# Designing a minibinder against a Tox-MPTase3 protein

A lone isoleucine sits on a loop at this site, whose other residues, including several arginines, lie in helices and strands. The target is a Tox-MPTase3 domain-containing protein from Alphaproteobacteria, possibly just one domain of it, and the binder has 68 residues.

Target sequence: MIISAADQTRYPRFTRYVRRSLPSIANIASMRRAFRRYAQMNSTTLRRALAWGNQPTLNITAIASPAGSFINGEFTPNSSSNEIRLNEILVTAYENGTPAHLAFTRNAAGQRMPRVGVTILHELVHWGDDQDGVDYPGEEGELFEQAVYGRNTEG

Starting binder: MKYTEQDLKMAKVLALYLSEDEEEGIEDYETIKELMKKGELTFKDFYEGARETLGIDITESTLSELAQ

Computed backbone of the complex, before any changes:
């Protein structure tokens, strides 16, 4: 994954998470199966996409939302297929460790995890699925979350 | 990057903890072990990735005890 030099300076804890910790999940067979099923990504593609320095780019920005609804992240096929947009409010909350409801979410077992991590993987499902031009039935990011976390974690 | 024998033992316990069965956990551990020997992965990064991405609650202290 690619983070701009400006965002690396602004978000050093988030940058370390993306560079060091997040790529390791490709070593977990259940994660590889979930990305294969919902994102059409084989293990090689998953490892390459998560590896530091490869596309997609994580674009940390304000995300416009209609009628005041909150959007965690966004993937736009065709026009911006090399980036995942992350809501800067979530990334800032992760960086600061507060407020807790923006920094963290919970799986079905009640275990706490970073909301930005869930959002990145959710949008990576959309990025991978865009490769074949065929939409998975329903929301593939939500189906991924149910398979991995046991619930849809709001997004 | 350096690794210890204890780091390898803890990585094995964690891979088995995350797996659906023993065979899958051992296969994942063999890949993790190779990456650690090459200096491409640390136990710390693997543990933090699992904890912060999947929300596991097992502690490093518990992994160390099970690895004894």
């Amino acid at each position: 994954m690619i983070i701009s030099a400006a965002d690396q300076t602004r978000y050093p804890r988030f940058t370390r998470y993306v560079r060091r910790s997040l790529p390791s999940i490709a070593n977990i067979a259940s994660m590889r199966r979930a990305f294969r099923r919902y994102a059409q990504m084989n293990s090689t593609t998953l490892r390459r996409a998560l590896a530091w320095g490869n596309q997609p780019t994580l674009n940390i920005t304000a995300i416009a939302s209609p009628a005041g609804s909150f959007i965690n992240g966004e993937f736009t096929p065709n026009s911006s297929s090399n980036e995942i947009r992350l809501n800067e409010i979530l990334v800032t909350a992760y960086e600061n460790g507060t407020p807790a409801h923006l920094a963290f979410t919970r799986n079905a077992a009640g275990q706490r995890m970073p909301r930005v991590g869930v959002t990145i993987l959710h949008e990576l499902v959309h990025w991978g699925d865009d490769q074949d031009g065929v939409d998975y039935p329903g929301e593939e990011g939500e189906l991924f979350e149910q398979a991995v976390y046991g619930r849809n974690t709001e997004g | 990057m350096k690794y210890t024998e204890q780091d390898l033992k803890m990585a094995k316990v964690l891979a088995l903890y995350l797996s659906e069965d023993e065979e899958e956990g051992i296969e994942d551990y063999e890949t993790i072990k190779e990456l650690m020997k090459k200096g491409e992965l640390t136990f710390k990064d693997f543990y933090e990735g699992a904890r912060e991405t999947l929300g596991i609650d097992i502690t490093e202290s518990t992994l160390s005890e099970l690895a004894q």

All structures and effects on binding here come from computational prediction, with nothing measured. Each step makes one or more swaps in the baseline, the best binder so far.

## Step 1

Q: The binder's loop residue Glu20 forms a salt bridge with target Arg33. In helix 3, Tyr47 has no steady partner, while Glu52 rests against target Tyr17 and Pro114. What do Glu20Gly, Tyr47Ile and Glu52Ile do together?

A: Computed binding goes down sharply, and the starting design remains the baseline. The variant cannot be placed reliably on the target, so no contacts reveal which swap is responsible.

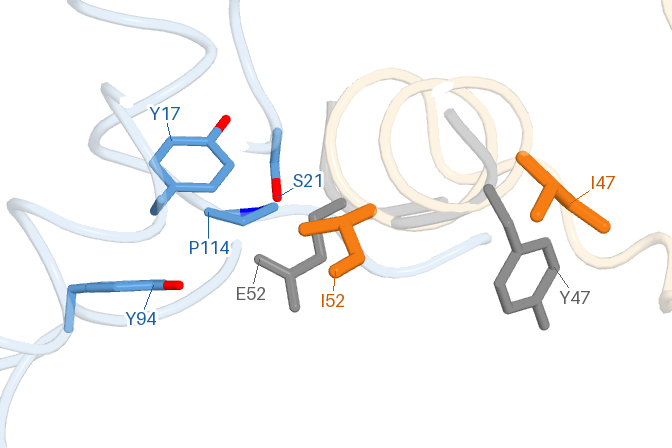
Glu52Ile and Tyr47Ile with target Tyr17, Ser21, Tyr94 and Pro114, showing old side chains in gray, new ones in orange and target residues in blue. Dashes in these pictures mark polar contacts in a single prediction; the text follows the consensus of the predictions, so the two can differ.

## Step 2

Q: Binder Glu20 pairs with target Arg33, Gly49 in helix 3 grazes target Ser21, Ser24 and Ile25, and Ile56 in helix 4 brushes target Gln111. How do Glu20Asp, Gly49Asp and Ile56Ala fare?

A: Computed binding again goes far down, and the swaps are dropped. No dependable bound arrangement emerges. Aspartate may crowd the target helix where glycine fits, though the other swaps could also contribute.

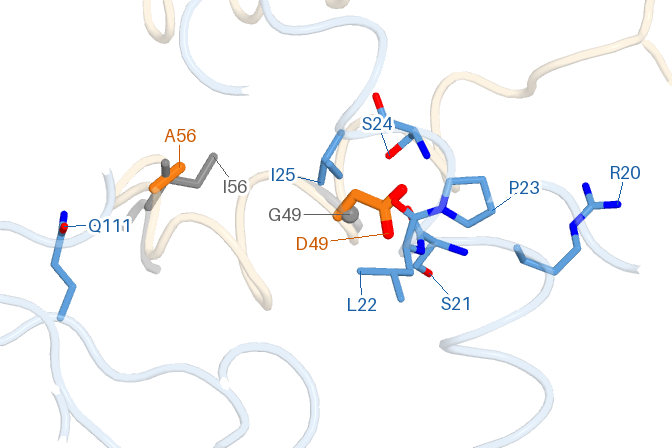
Gly49Asp and Ile56Ala, overlaid on the baseline pose, with target Ser21, Ser24, Ile25 and Gln111.

## Step 3

Q: Leu35, in binder helix 2, only just reaches target Asn27 and Arg47. What follows from Leu35Gln?

A: Computed binding goes up, and Gln35 joins the baseline. It forms a hydrogen bond with target Asn27, suggesting that an amide suits this polar neighbor better than a hydrocarbon does. Elsewhere, binder Thr53 gains contact with target Leu121, while the backbone of binder Asp45 loses its hydrogen bond to target Ser24.

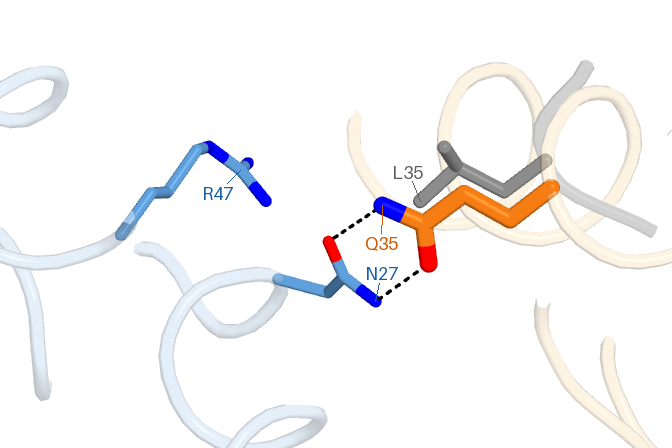
Leu35Gln with target Asn27 and Arg47.

## Step 4

Q: Ile32, a turn away in binder helix 2, leans against target Asn27. What does Ile32Thr do?

A: Computed binding goes up, so Thr32 is kept. It hydrogen-bonds to target Asn27, and binder Leu41 settles against target Ser24. The smaller side chain may simply fit better, so the new hydrogen bond need not be the cause.

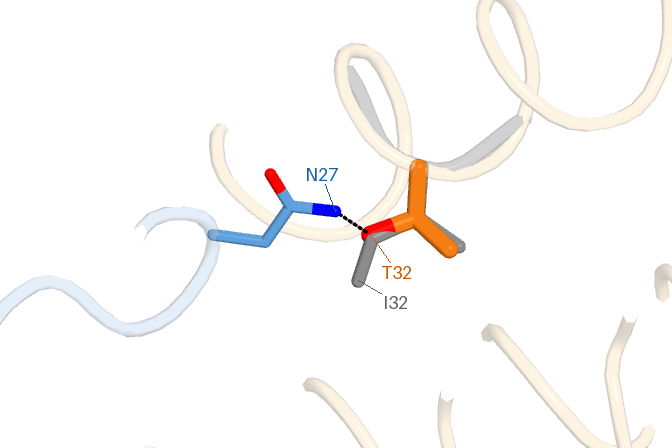
Ile32Thr with target Asn27.

## Step 5

Q: In the baseline, Glu48 of helix 3 makes glancing contact with target Ser21. What is the effect of Glu48Thr?

A: Computed binding holds about level, and Glu48 stays. Threonine sits more snugly against target Ser21, but binder Asp45 loses its salt bridge to target Arg16. The two changes may offset each other.

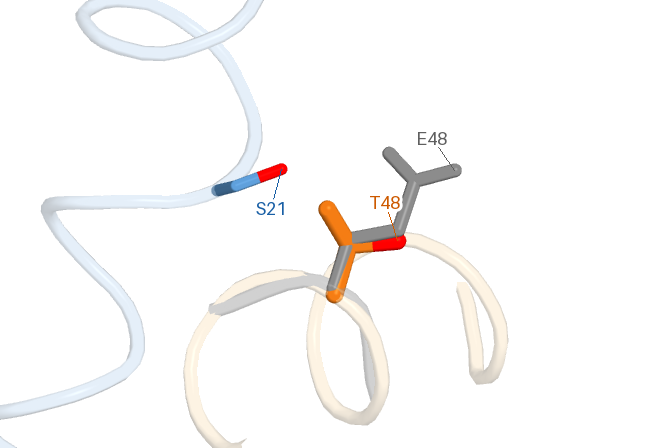
Glu48Thr with target Ser21.

## Step 6

Q: Binder Glu52, in helix 3, lies against target Tyr17 and Pro114. In helix 4, Asp57 touches target Gln111 and Ile58 has no regular partner. What happens with Glu52Leu, Asp57Glu and Ile58Lys?

A: Together they send computed binding up, and all three enter the baseline. Leu52 nestles against target Gly117, Val118 and Leu121, and its backbone hydrogen-bonds to target Tyr149. Glu57 forms a salt bridge with target Arg112 and bonds to that residue's backbone. Lys58 lies along target Gln111, hydrogen-bonding through its own backbone.

Leucine plausibly suits the nonpolar patch, and glutamate's extra length may bring the arginine within reach, but this step cannot divide the credit.

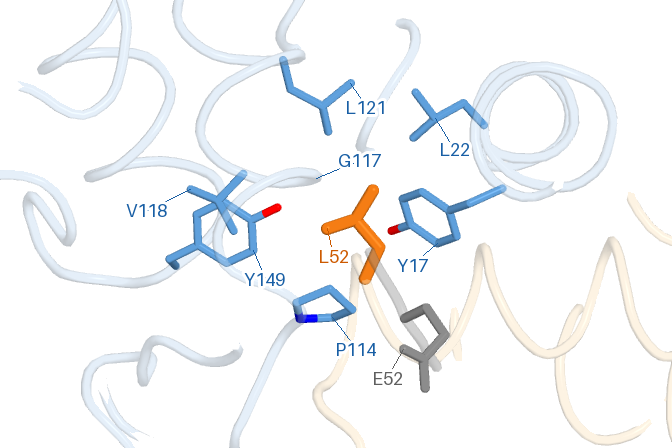
Glu52Leu with target Tyr17, Pro114, Gly117, Val118, Leu121 and Tyr149.

## Step 7

Q: Binder Glu20 still pairs with target Arg33. Arg51 in helix 3 skims target Arg112 and Met113, and Glu65 in helix 4 makes no lasting contact. How do Glu20Lys, Arg51Val and Glu65Lys turn out?

A: Computed binding goes up, making this the new baseline. Val51 lightly touches target Arg112, Met113 and Pro114, Lys65 finds no partner, and binder Phe46 gains contact with target Asn27. Lys20 trades a salt bridge for a like charge beside target Arg33, so the contacts do not readily explain the gain. Removing a positive charge near target Arg112 might help.

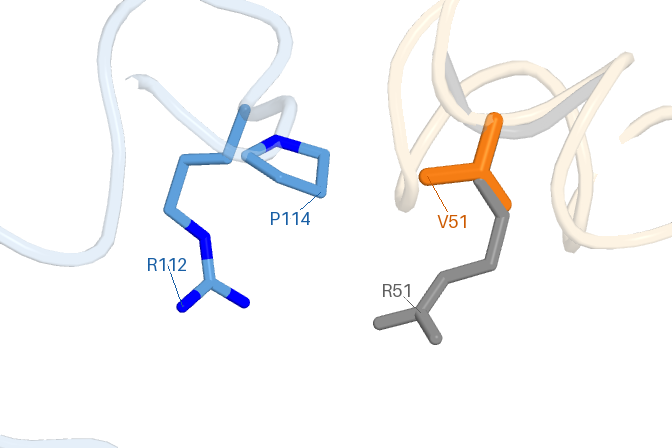
Arg51Val with target Arg112 and Pro114.

## Step 8

Q: Thr31 in binder helix 2 grazes target Asn27 and Arg47, and Leu54 in helix 3 brushes target Asn107, Gln111 and Met113. Binder Lys58 holds target Gln111. What comes of Thr31Asp, Leu54Tyr and Lys58Gln?

A: Computed binding goes down steeply, and the baseline stands. Asp31 forms a salt bridge with target Arg32, Tyr54 meets target Ile28 and hydrogen-bonds to Ser30, and Gln58 keeps the Gln111 contacts. However, the binder shifts, and its Leu18 leaves target Ile28. The bulky tyrosine or the new charge pair may favor a poorer overall fit.

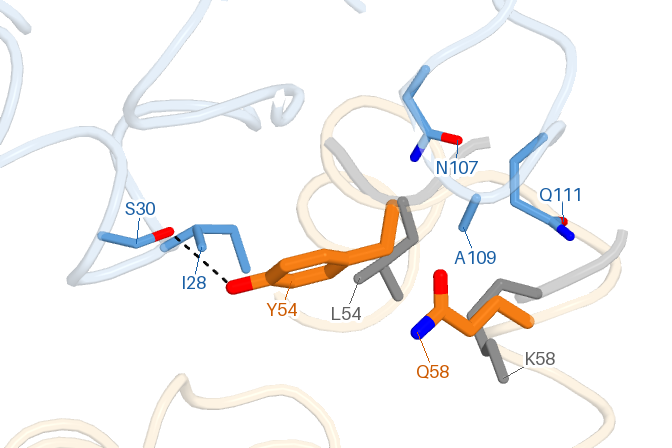
Leu54Tyr and Lys58Gln with target Ile28, Ser30, Asn107 and Gln111.

## Step 9

Q: Thr32, in binder helix 2, hydrogen-bonds to target Asn27. What happens when Thr32Val replaces its hydroxyl with a methyl group?

A: Computed binding is about unchanged, and Thr32 remains. Valine rests against target Asn27 without the hydrogen bond. Since threonine and valine are similar in shape and both smaller than isoleucine, size probably matters more here than polarity.

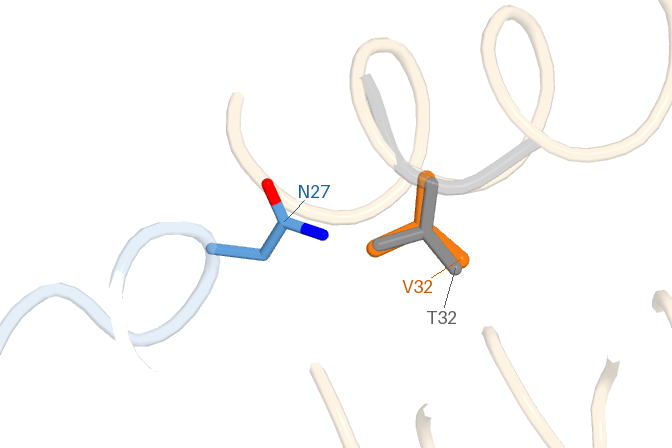
Thr32Val with target Asn27.

## Step 10

Q: Ile26 in binder helix 2 has no steady target contact. In helix 3, Lys44 sits near the like-charged target Arg16, and Leu54 skims target Asn107, Gln111 and Met113. What do Ile26Leu, Lys44Gln and Leu54Ile do?

A: They leave computed binding roughly where it is, and none is kept. Leu26 and Gln44 have no steady partners, while Ile54 repeats leucine's light contacts. The repulsion from target Arg16 may cost little, unless another swap masks the benefit of removing it.

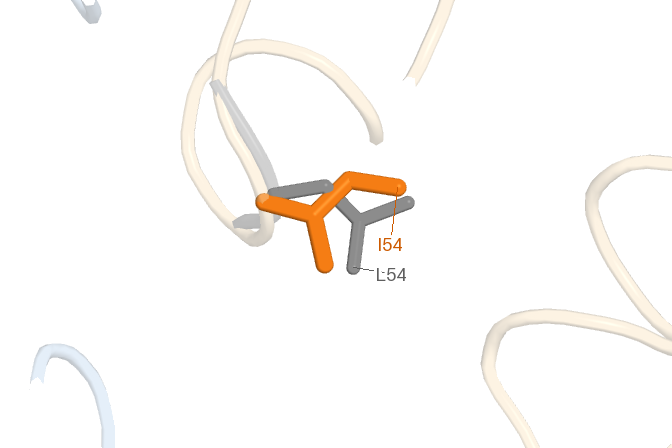
Leu54Ile, with no target residue near enough to draw.

## Step 11

Q: Asp28 in binder helix 2 touches target Asn27, hydrogen-bonds to the backbone of Ala29 and forms a salt bridge with Arg32. Binder Lys44 lies near target Arg16, and Val51 grazes target Arg112 through Pro114. How do Asp28Glu, Lys44Trp and Val51Ile fare?

A: Computed binding goes down, so the baseline is retained. Glu28 keeps the hydrogen bond and spreads across target Asn27, Ile28 and Ala29, but loses the salt bridge. Trp44 and Ile51 make only faint contacts. The lost charge pair is a plausible cause, though it is not tested alone.

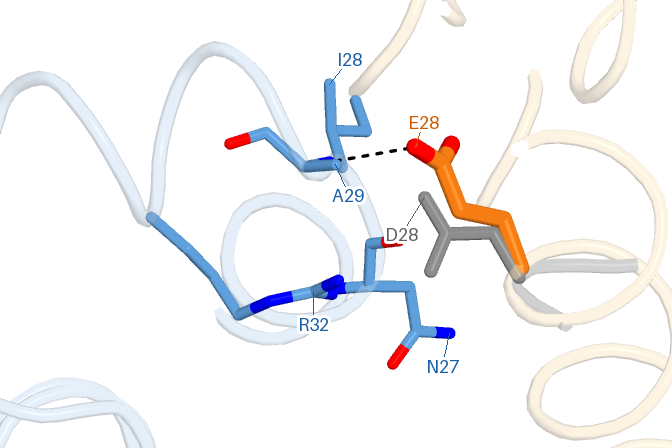
Asp28Glu with target Asn27, Ile28, Ala29 and Arg32.

## Step 12

Q: Leu18 in binder helix 1 rests on target Ile28. Glu24 in helix 2 touches target Ala29 and pairs with Arg33, while Glu57 in helix 4 engages target Gln111 and Arg112. What follows from Leu18Phe, Glu24Asp and Glu57Asp?

A: Computed binding goes down a long way, and the swaps are discarded. Phe18 and Asp24 keep the same partners, but Asp57 loses target Arg112 and scarcely reaches Gln111. This suggests that aspartate is too short at position 57, without ruling out harm from the other swaps.

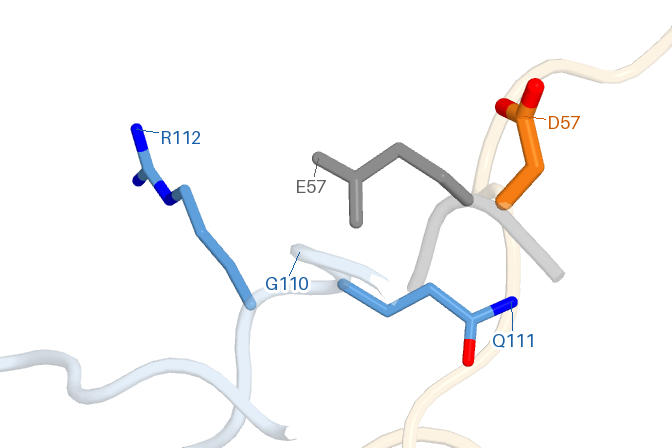
Glu57Asp with target Gly110, Gln111 and Arg112.

## Step 13

Q: Ile56, in binder helix 4, now lies against target Phe104 and Arg112 and shares a backbone-to-backbone hydrogen bond with the latter. What does Ile56Pro do?

A: With proline, computed binding goes down, and Ile56 stays. Pro56 merely brushes target Arg112, and neighboring binder Glu57 loses its hold on that arginine. Proline lacks an amide hydrogen and restricts the backbone, which probably disturbs pairing with the target strand.

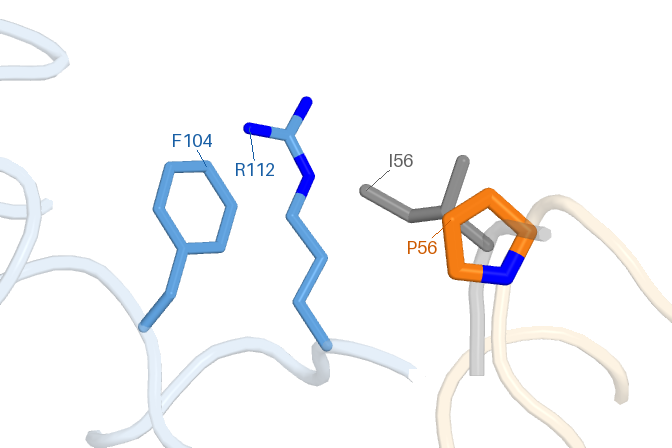
Ile56Pro with target Phe104 and Arg112.

## Step 14

Q: Gly39, in the loop between binder helices 2 and 3, is in marginal contact with target Arg20. What is the effect of Gly39Gln?

A: Computed binding hardly moves, and the baseline keeps glycine. Gln39 has the same faint contact with target Arg20, so the added side chain apparently finds little to hold.

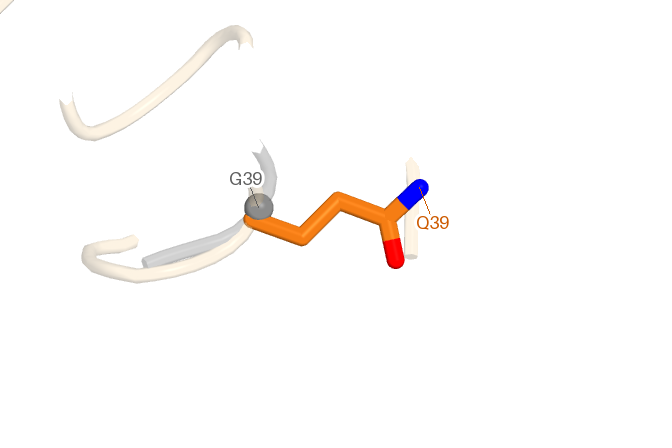
Gly39Gln, with no target residue within drawing distance.

## Step 15

Q: Leu52, in binder helix 3, covers target Gly117, Val118 and Leu121, with its backbone bonded to Tyr149. What happens when Leu52Glu restores the starting residue?

A: Computed binding goes down, and Leu52 is retained. Glutamate hydrogen-bonds to target Tyr17, Tyr149 and the backbone of Val118, and touches Ile25, Gly117 and Leu121. Those bonds probably fail to repay the cost of pulling a charge out of water into a largely nonpolar patch. This single swap supports a contribution from leucine in step 6.

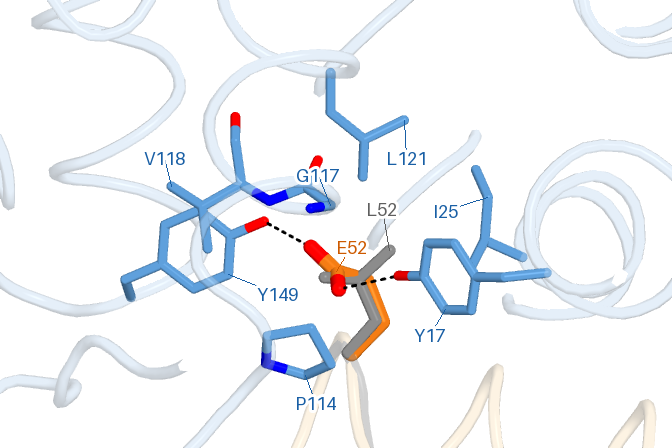
Leu52Glu with target Tyr17, Ile25, Gly117, Val118, Leu121 and Tyr149.

## Step 16

Q: The binder's loop residue Leu41 grazes target Arg20, Ser24 and Asn27. In helix 3, Asp45 forms salt bridges with target Arg16 and Arg20, and Val51 skims target Arg112 through Pro114. How do Leu41Glu, Asp45Gln and Val51Thr turn out?

A: Computed binding goes down heavily, leaving the baseline in place. The variant's position on the target is too uncertain to read contacts from. Neutralizing Asp45 beside the arginines is a likely cause, but the three swaps cannot be separated.

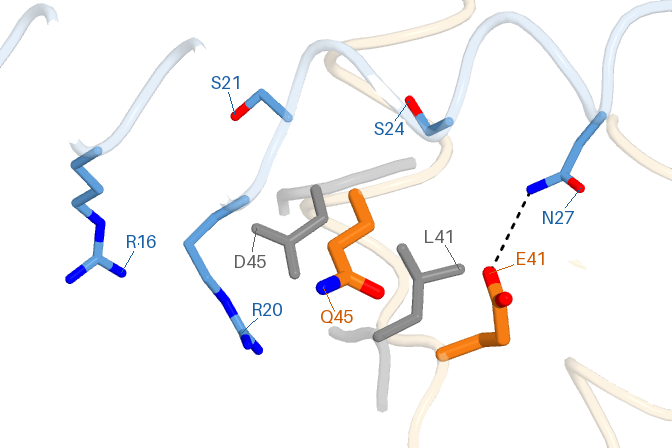
Asp45Gln and Leu41Glu with target Arg16, Arg20, Ser21, Ser24 and Asn27.

## Step 17

Q: Binder Glu24 touches target Ala29 and pairs with Arg33. Loop residue Gly39 brushes target Arg20, and Phe46 in helix 3 leans on target Asn27. What comes of Glu24Trp, Gly39Ser and Phe46Tyr?

A: Computed binding goes down sharply, and none is adopted. Trp24 lies against target Arg33 without a salt bridge, Ser39 has no steady partner, and Tyr46 only grazes target Ser24 and Asn27. Despite new contacts around binder Leu18, binder Asp28 and Thr32 lose their hydrogen bonds to target Ala29 and Asn27. The combination appears to unsettle helix 2.

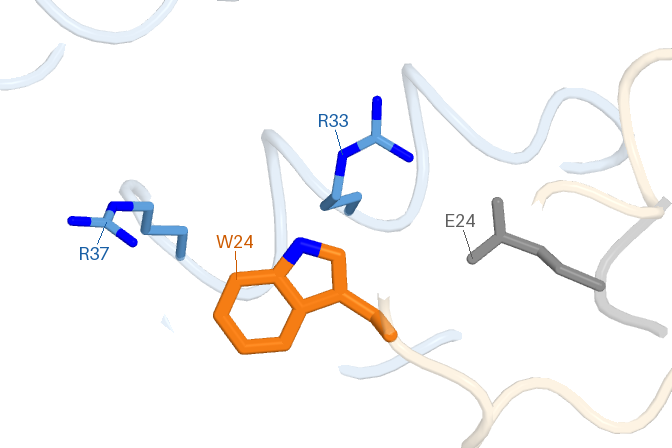
Glu24Trp, with the baseline overlaid on the new pose, beside target Arg33 and Arg37.

## The resulting design

The best design is the baseline from step 7, whose computed binding is far above that of the start. It carries Glu20Lys, Ile32Thr, Leu35Gln, Arg51Val, Glu52Leu, Asp57Glu, Ile58Lys and Glu65Lys.

Final binder: MKYTEQDLKMAKVLALYLSKDEEEGIEDYETTKEQMKKGELTFKDFYEGAVLTLGIEKTESTLSKLAQ

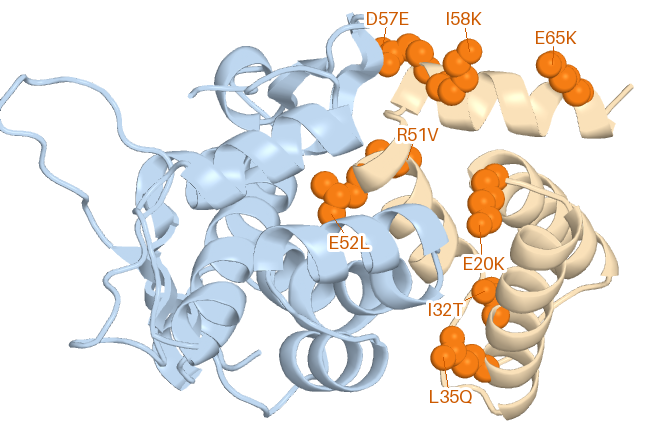
The final complex, with the target pale blue, the binder pale orange and side chains that differ from the start as orange spheres.

## What this target wants

The predictions favor leucine over glutamate at binder position 52, against target Gly117, Val118 and Leu121. Beside target Asn27, they favor glutamine at 35 and a small branched residue, threonine or valine, at 32. At 56, they prefer isoleucine to proline, with the backbone bonded to target Arg112. Single swaps support each of these choices.

Contacts and combined swaps suggest, less firmly, that acidic side chains should meet the target's arginines: binder Glu24 with Arg33, Asp28 with Arg32, Asp45 with Arg16 and Arg20, and Glu57 with Arg112. Length seems to matter as well as charge, although the salt bridge from binder position 20 appears dispensable. Binder Leu18 and Thr53 cover the target's loop residue Ile28.

Beyond avoiding glutamate at 52 and proline at 56, the predictions counsel caution with aspartate at 49, large aromatics at 24 or 54, a longer acid at 28, a shorter one at 57 and loss of charge at 45, all seen only alongside other swaps. They favor new polar contacts only where the surrounding fit is preserved.